The target is a resolvase domain protein from Clostridia, and the binder is an antibody Fv, numbered sequentially along each chain.

Target: MVQQKRAWLYCRIDAPEDKQGSLKGQEKELIDYAEQMGFEIIGISRDIGSGLNFKRNGIAEVSAAAAMGRMDALLITNISRIGRDTGKTIRFITMLYKMGIRIYSPAEGEIAALANEHNPFNKVQG

Starting Fv: VH: QITLKESGPTLVKPTQTLTLTCTVSGFSVTHAFMHWIRQPPGKALEWLGVIYNNGNTDYNAAFMSRLTITKDNSKNQVVLTMNNMDPVDTATYYCARWDLFGFYLDYWGQGTLVTVSS VL: DIQMTQSPSSLSASVGDRVTITCKASQDIDDFLAWYQQKPGKAPKLLIYDADTRETGVPDRFSGSGYGTDFTFTISSLQPEDIATYFCQQSYVDTITFGQGTKLEIK

Predicted starting complex, target first:
């Protein structure tokens, strides 16, 4: 028996005229992926704006839902959708992993394993 | 309104085990990362460890051999246990809430002074 | 391990003065730096996060700046209620570490 996992979808484009990062295109790709993989879609969050900071409404929605234990997985088309700042993106991914949330991309597969190598709370010094 | 309050013994003898409880109201510990931090008299703050919303933990390596953080979801409490106390462990102990994606401690308890002496 | 070196360790200033405190990180921490105020006998209170962003309810006279390794905290016009110890905190990699603190007194 395959246990259905609860997925949240996140889409972002830098600007409305982004031909390759269309929100509707990302959303469609992720919905199709969720169906293929057997995820139950619990929510969808979207942002139009720069990935250089994390003060976006869609990321805030994902964050709140994750903290409340509403999702088992976050689906994105690629890592750059979360953010373009490496340090902040790794922080975000690491926190989701610490909450038991796995991150998937149709193109990249499961992402959470890479985040473990950069967890700021796991490196300790006596 | 959010409150955190540390409780437990204020005097512990060397080699004994310290147990402190952080009682939380205004939010659920099942939706938060909770930290323990201590401050020896006149010295800098030292991070001890964190318990995540799901119950997983991470500890400062300097303390991990004698430190355990647990929580009781039904009582909305976080518990610090530290074995083999020594006079150098004399400090004010704080519990604090981590802002999940801001990476800072937004709410702190009042702290409780624990003195370790014969 | 990321060491946070704070200076000065103490300072004394008059009401209305501009006060500046610095933290230096032993390695690049981007802007993952917070500033806290700790009044005598009380828990720390967050003032600034992400190096330069004021927490809600924090007066405009408090500000922060910096990126990488060198960070500055400023009180633009010192008030009597600002007597406290101020310290920085990094949360980039490794464990959370705190600066040693700067004790601020009013002349």
């Amino acid at each position: 028996m395959v246990q259905q996992k609860r997925a949240w979808l996140y889409c972002r484009i830098d600007a409305p005229e982004d031909k390759q990062g269309s929100l509707k295109g990302q959303e469609k790709e992720l919905i199709d992926y969720a169906e293929q993989m057997g995820f139950e879609i619990i929510g969808i969050s979207r942002d139009i704006g720069s990935g250089l900071n994390f003060k976006r409404n869609g990321i805030a929605e994902v964050s709140a839902a994750a903290a409340m234990g509403r999702m088992d997985a976050l689906l994105i088309t690629n890592i750059s959708r979360i953010g373009r700042d490496t340090g902040k993106t790794i922080r975000f991914i690491t926190m989701l992993y610490k909450m038991g949330i796995r991150i998937y991309s149709p193109a990249e597969g499961e992402i959470a394993a890479l985040a473990n190598e950069h967890n700021p709370f796991n490196k300790v010094q006596g | 309104q959010i409150t955190l309050k540390e409780s437990g013994p204020t005097l512990v003898k060397p080699t004994q085990t310290l147990t402190l409880t952080c009682t939380v109201s205004g939010f659920s510990v099942t939706h938060a990362f909770m930290h323990w931090i201590r401050q020896p008299p006149g010295k800098a703050l030292e991070w001890l460890g964190v318990i995540y919303n799901n119950g997983n933990t991470d500890y400062n390596a300097a303390f991990m051999s004698r430190l355990t953080i647990t929580k009781d979801n039904s009582k909305n409490q976080v518990v610090l246990t530290m074995n083999n106390m020594d006079p150098v462990d004399t400090a004010t102990y704080y519990c604090a809430r981590w802002d999940l994606f801001g990476f800072y401690l937004d709410y702190w308890g009042q702290g409780t002074l624990v003195t370790v002496s014969s | 391990d990321i060491q946070m070196t704070q200076s000065p360790s103490s300072l004394s200033a008059s009401v209305g003065d501009r006060v500046t405190i610095t933290c230096k990180a032993s390695q690049d921490i981007d802007d993952f730096l917070a500033w806290y105020q700790q009044k005598p006998g009380k828990a720390p209170k967050l003032l600034i996060y992400d190096a330069d962003t004021r927490e809600t309810g924090v007066p405009d006279r408090f500000s922060g700046s910096g990126y990488g390794t060198d960070f500055t905290f400023t009180i633009s016009s010192l008030q009597p209620e600002d007597i406290a110890t101020y310290f920085c905190q990094q949360s980039y990699v490794d464990t959370i570490t705190f600066g040693q603190g700067t004790k601020l007194e009013i002349k």

The site is mostly helical. It offers a hydrophobic patch around Ala67, Met68, Phe92, Met95 and Met99, along with the basic residues Lys88, Arg91 and Lys98. At the start, VH covers the patch and Lys98, while VL reaches Lys88 and both chains meet Arg91. All structures and outcomes here are computed predictions, with no experiment behind them.

## Variant 1: VH H31M

VH His31, in CDR-H1, rests against target Ala67 and Met68. According to the prediction, H31M makes the binder worse at holding the target, so histidine stays. Methionine touches the same residues and VH Leu100 gains target Met99, so the contacts do not explain the loss.

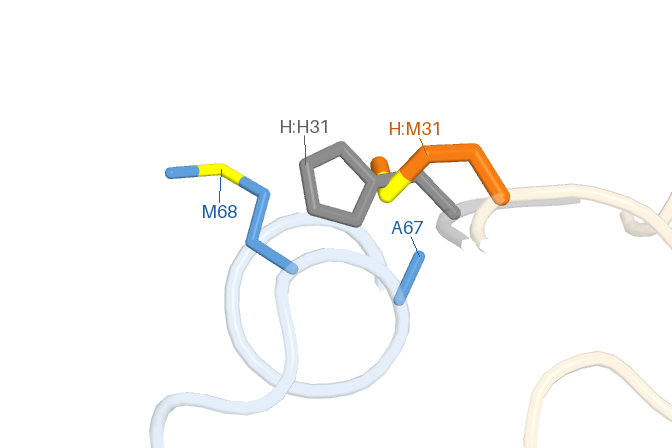
VH H31M beside target Ala67 and Met68, with the old side chain gray, the new one orange and target residues blue. Dashes in these pictures mark polar contacts in a single prediction; the text follows the consensus of the predictions, so the two can differ.

## Variant 2: VH F101L

VH Phe101, in CDR-H3, lies against target Ser63, Phe92 and Met95. Predicted binding under F101L is improved, and this becomes the parent sequence. Leucine keeps Ser63 and trades the other contacts for target Ala60. A smaller, still hydrophobic side chain may settle more easily against that helix.

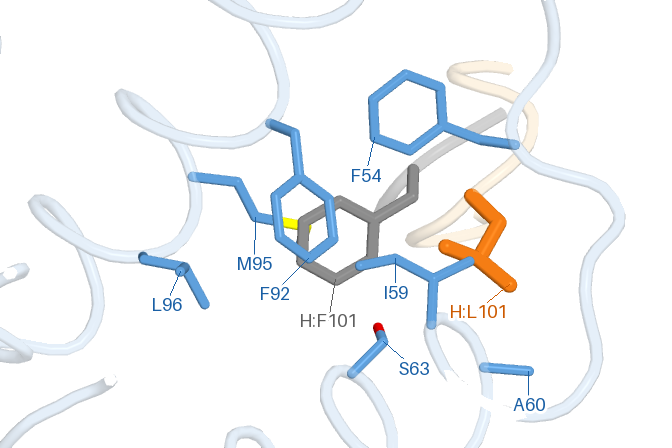
VH F101L among target residues including Ala60, Ser63, Phe92 and Met95.

## Variant 3: VH W98E+F103W

In CDR-H3, Trp98 grazes target Arg91 and Phe103 leans on it. Modelled affinity after W98E+F103W stands below that of the parent sequence, and both edits are dropped. VH Trp103 adds target Met95, but VH Glu98 finds no lasting partner. Losing a tryptophan that supports the loop could be the cost, though the edits cannot be separated.

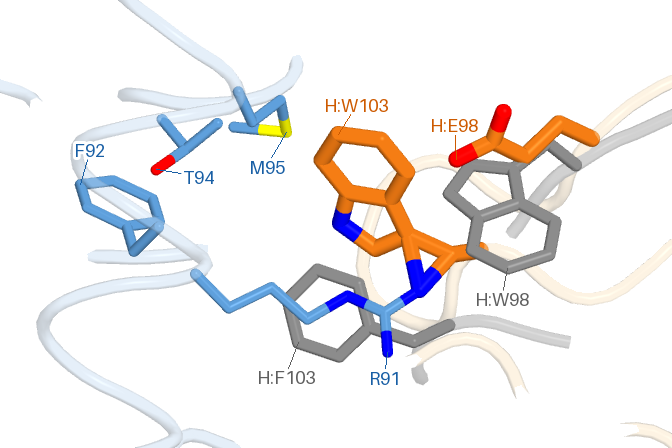
VH W98E+F103W near target Arg91, Phe92, Thr94 and Met95.

## Variant 4: VL F32L

VL Phe32, in CDR-L1, covers target Gly87, Lys88 and Arg91. Computed affinity following F32L increases over the parent sequence, and the edit is carried forward. Leucine gives up Arg91, while VH Leu101 gains target Phe54 and VH Phe103 gains target Lys88 and Phe92. Removing the ring plausibly lets CDR-H3 seat more closely.

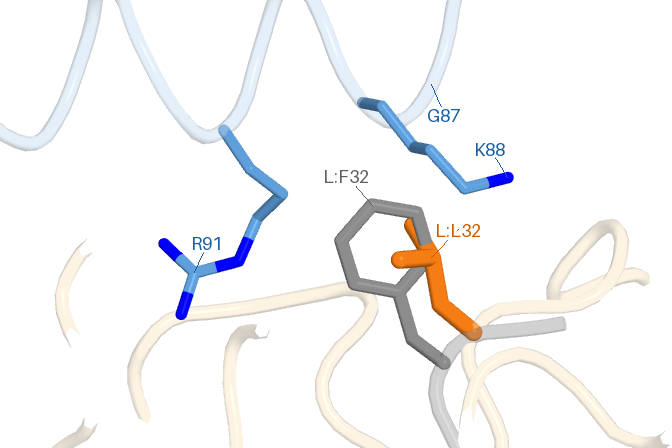
VL F32L beside target Gly87, Lys88 and Arg91.

## Variant 5: VL L32Q

VL Leu32 now touches target Gly87 and Lys88. My read on L32Q is probably no real difference in predicted affinity, so leucine stays. Glutamine moves to target Arg91, which also gains a salt bridge from VL Asp50, and VL Val93 picks up target Ile90 and Thr94. CDR-H3 loses contacts with target Phe54, Lys88 and Phe92, so gains and losses may cancel.

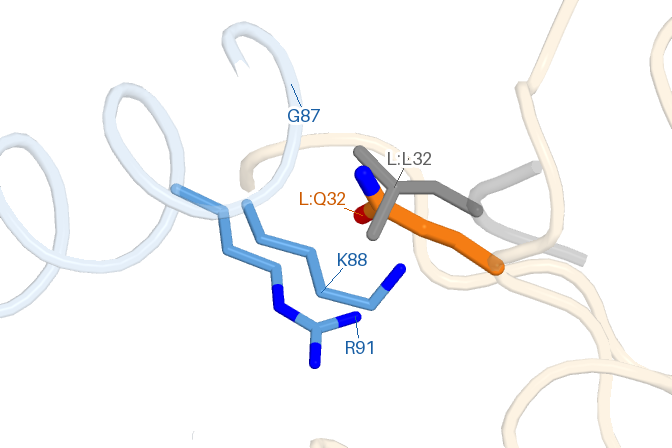
VL L32Q with target Gly87, Lys88 and Arg91.

## Variant 6: VH L101I

VH Leu101 sits among target Phe54, Ala60, Ser63 and Phe92. The prediction has L101I holding the target no better or worse, and leucine is retained. Isoleucine keeps Phe54 and Ala60 and exchanges the others for target Lys55 and Ile59. This region seems to accept either aliphatic shape.

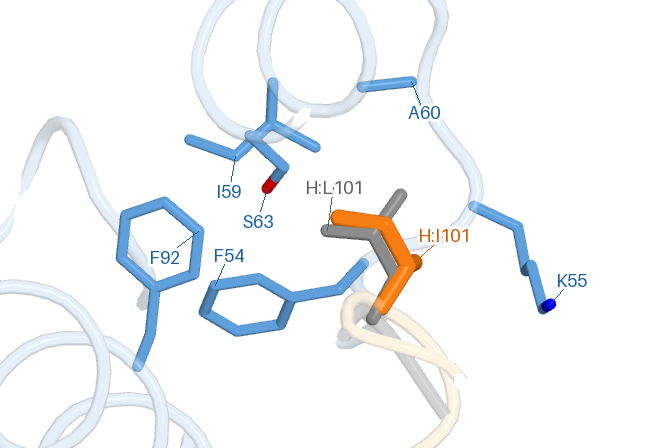
VH L101I among target Phe54, Lys55, Ile59, Ala60, Ser63 and Phe92.

## Variant 7: VH H31G+Y52W

VH His31 contacts target Ala67 and Met68, and Tyr52, in CDR-H2, lies along target Lys98. Predicted binding under H31G+Y52W is severely impaired, and the parent sequence stands. VH Trp52 keeps Lys98 and adds target Met95, but glycine hardly reaches the histidine's partners. VH Leu100 also loses Met95, and VH Phe103 loses target Lys88. The missing side chain, the larger ring or both could be responsible.

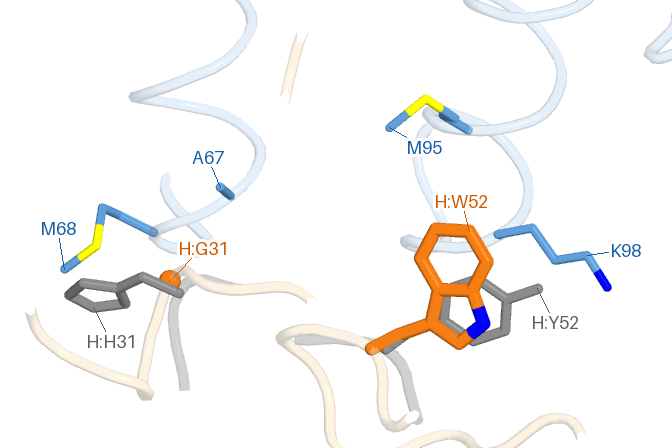
VH H31G+Y52W with target Ala67, Met68, Met95 and Lys98.

## Variant 8: VH N53G

VH Asn53, in CDR-H2, hydrogen bonds to the backbone of target Ala67 and nestles against that residue and Met99. Computed affinity after N53G falls far below that of the parent sequence, so asparagine stays. Glycine only brushes target Lys98, and the Fv shifts. A new hydrogen bond from VH Tyr52 to Lys98 does not compensate, which suggests that the asparagine helps position the binder.

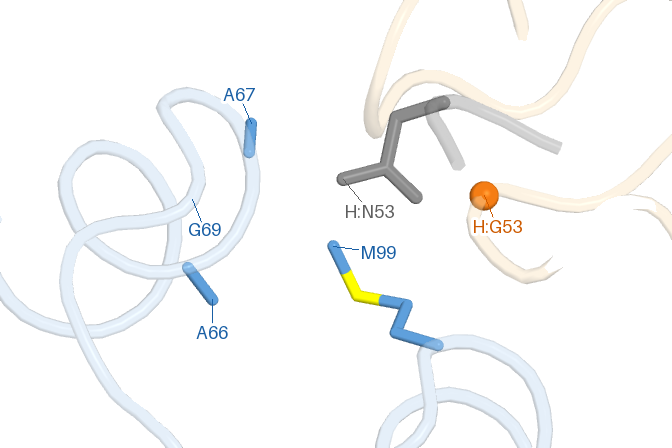
VH N53G near target Ala66, Ala67, Gly69 and Met99.

## Variant 9: VH N54Q+D58K

In CDR-H2, Asn54 hydrogen bonds to the backbone of target Lys98 and Met99, while Asp58 forms a salt bridge with Lys98. Expected affinity following N54Q+D58K decreases sharply, and neither edit is kept. The variant cannot be placed reliably on the target. Lysine would put like charges together, and glutamine may be too long for the backbone bonds, but their shares of the loss are unknown.

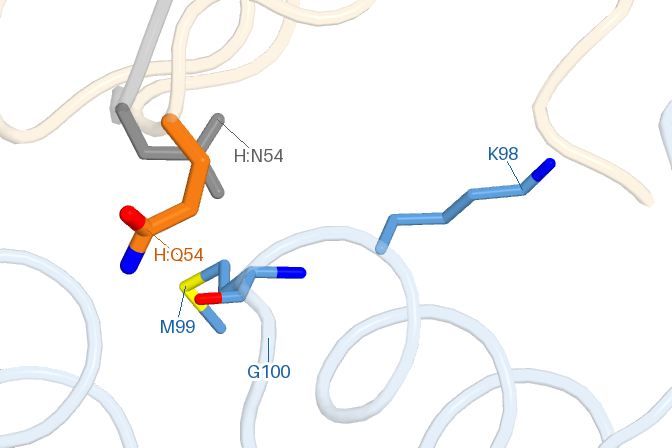
VH N54Q, overlaid on the parent sequence's pose, with target Lys98, Met99 and Gly100.

## Variant 10: VH N53I+L100M

VH Asn53 bonds to the target backbone at Ala67, and Leu100, in CDR-H3, touches target Met95. I read N53I+L100M as probably a large loss in modelled affinity, and the pair is set aside. Isoleucine still touches target Ala67 and Met99, and methionine spans Met95 and Met99, while VH Phe103 loses target Phe92. Like glycine, isoleucine cannot make the side-chain hydrogen bond, a likely cause, although L100M may contribute.

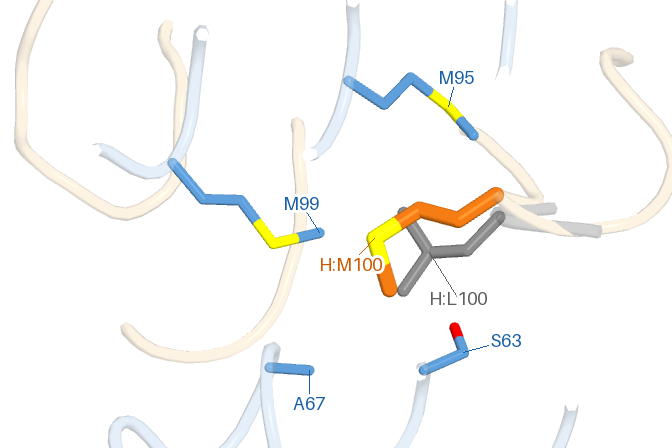
VH L100M near target Ser63, Ala67, Met95 and Met99.

## Variant 11: VH Y52D + VL S91W

VH Tyr52 flanks target Lys98, and VL Ser91, in CDR-L3, hydrogen bonds through its backbone to target Arg91. According to the prediction, Y52D+S91W makes the binder far worse at holding the target, so both are discarded. No dependable binding geometry emerges. Aspartate may be a poor substitute for a ring against the lysine's aliphatic stem, or tryptophan may crowd the arginine.

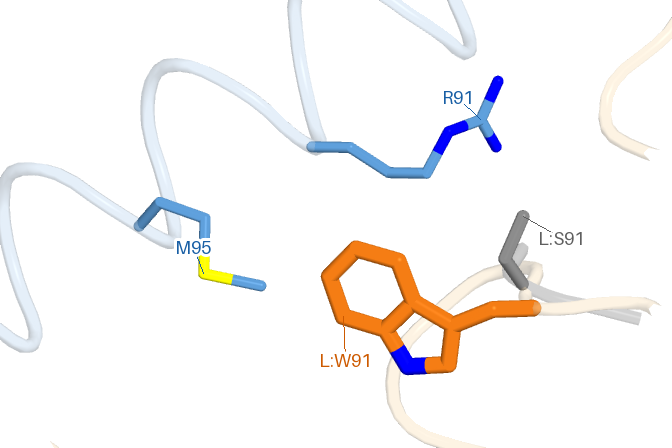
VL S91W beside target Arg91 and Met95.

## Variant 12: VH Y52Q + VL D50W

VH Tyr52 again starts against target Lys98, and VL Asp50, in CDR-L2, against target Lys88. Modelled binding under Y52Q+D50W is greatly impaired, leaving the parent sequence unchanged. Glutamine scarcely reaches Lys98, while tryptophan extends to target Phe54 and Lys55. The Fv shifts, and the VH Asn53 backbone bond moves from target Ala67 to Met99. Either edit could have displaced it.

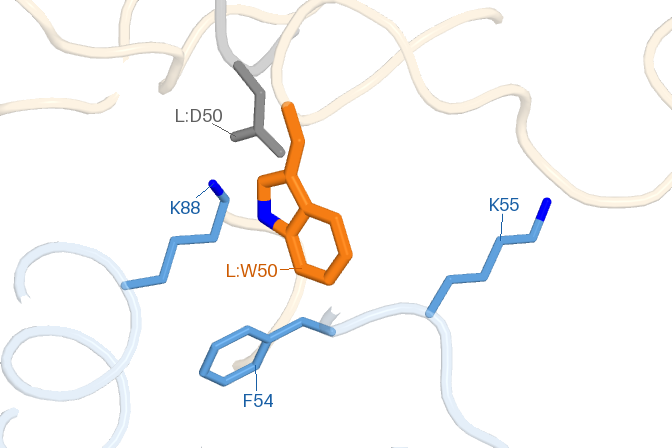
VL D50W with target Phe54, Lys55 and Lys88.

## Variant 13: VH F33Y+Y59S

VH Phe33, in CDR-H1, sits on target Met95 and Met99, whereas VH Tyr59 has no consistent target contact. Predicted affinity after F33Y+Y59S stands far below that of the parent sequence, which is kept. The complex is too uncertain to read contacts from. A hydroxyl may be costly to bury against the methionines, or serine may weaken support for CDR-H2.

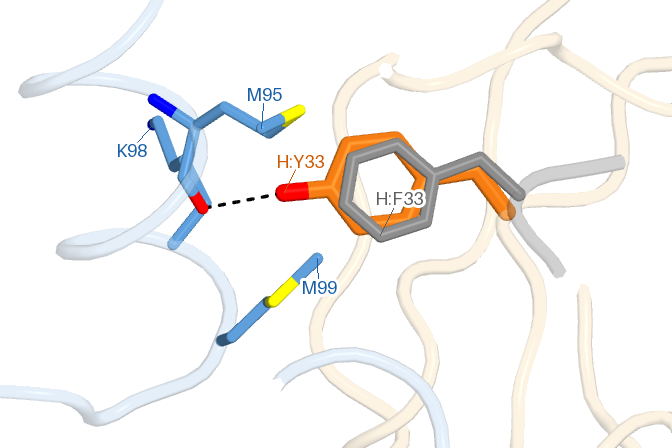
VH F33Y near target Met95, Lys98 and Met99.

## Variant 14: VH F103Q + VL V93T

VH Phe103 contacts target Lys88, Arg91 and Phe92, and VL Val93, in CDR-L3, touches target Pro120. Computed affinity following F103Q+V93T increases, and both edits enter the parent sequence. Glutamine lies against Arg91 and hydrogen bonds to it, threonine just grazes the same arginine, and VH His31 loses target Ala67. A polar partner for the guanidinium group may outweigh the lost packing, though neither edit is tested alone.

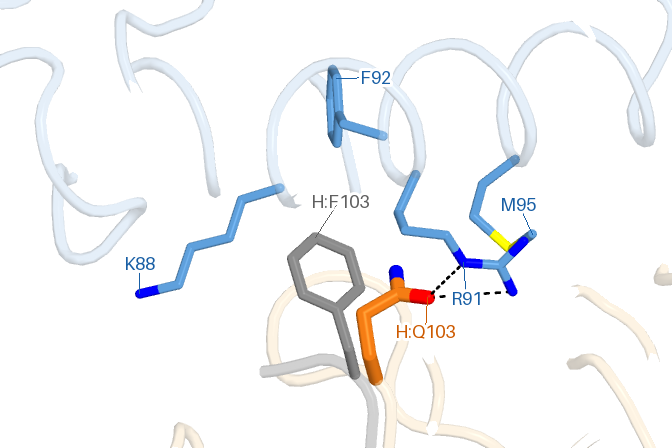
VH F103Q with target Lys88, Arg91, Phe92 and Met95.

## Variant 15: VH T30S

VH Thr30 makes only glancing contact with target Ala67. My read on T30S is probably no real change in predicted affinity, and threonine stays. Serine touches Ala67 just as lightly, so the methyl group seems to matter little at this edge.

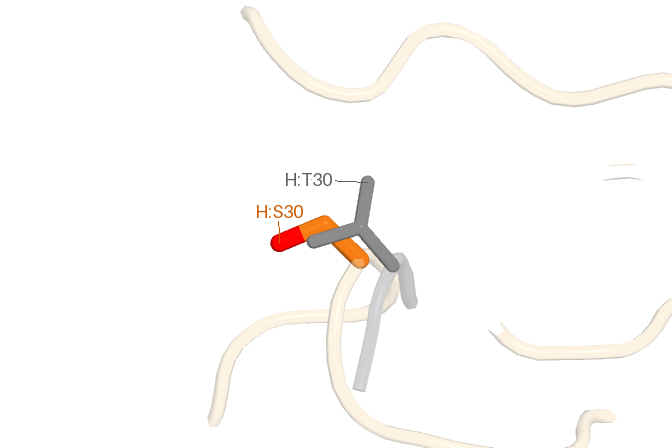
VH T30S, with no target residue close enough to be drawn.

## What the target wants

The best design carries VH F101L+F103Q and VL F32L+V93T. It is predicted to bind far better than the start, with a confidently modelled interface.

Final Fv: VH: QITLKESGPTLVKPTQTLTLTCTVSGFSVTHAFMHWIRQPPGKALEWLGVIYNNGNTDYNAAFMSRLTITKDNSKNQVVLTMNNMDPVDTATYYCARWDLLGQYLDYWGQGTLVTVSS VL: DIQMTQSPSSLSASVGDRVTITCKASQDIDDLLAWYQQKPGKAPKLLIYDADTRETGVPDRFSGSGYGTDFTFTISSLQPEDIATYFCQQSYTDTITFGQGTKLEIK

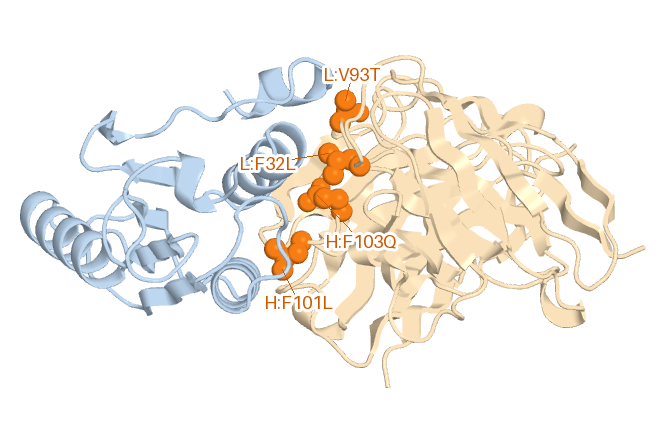
The final complex, with the target pale blue, the binder pale orange and side chains that differ from the start as orange spheres.

The predictions favor hydrophobic cover for target Met95 and Met99, supplied by VH Phe33 and Leu100, with VH His31 beside target Met68. They prefer leucine or isoleucine to phenylalanine at VH 101, near target Phe54 and Ala60, and leucine or glutamine to phenylalanine at VL 32.

They also favor keeping CDR-H2 intact: the short amides of Asn53 and Asn54 bond to the target backbone, while the Tyr52 ring and Asp58 charge engage target Lys98. The other basic residues get polar or acidic partners, with VH Gln103 and VL Asp94 at target Arg91, and VL Asp31 and Asp50 at target Lys88.

The clearest things to avoid are losing the VH Asn53 hydrogen bond and replacing VH His31 with methionine. Paired edits also argue, less directly, against replacing VH Tyr52, placing positive charge by target Lys98, adding a hydroxyl at VH 33 or introducing tryptophans at the interface, even where they add contacts.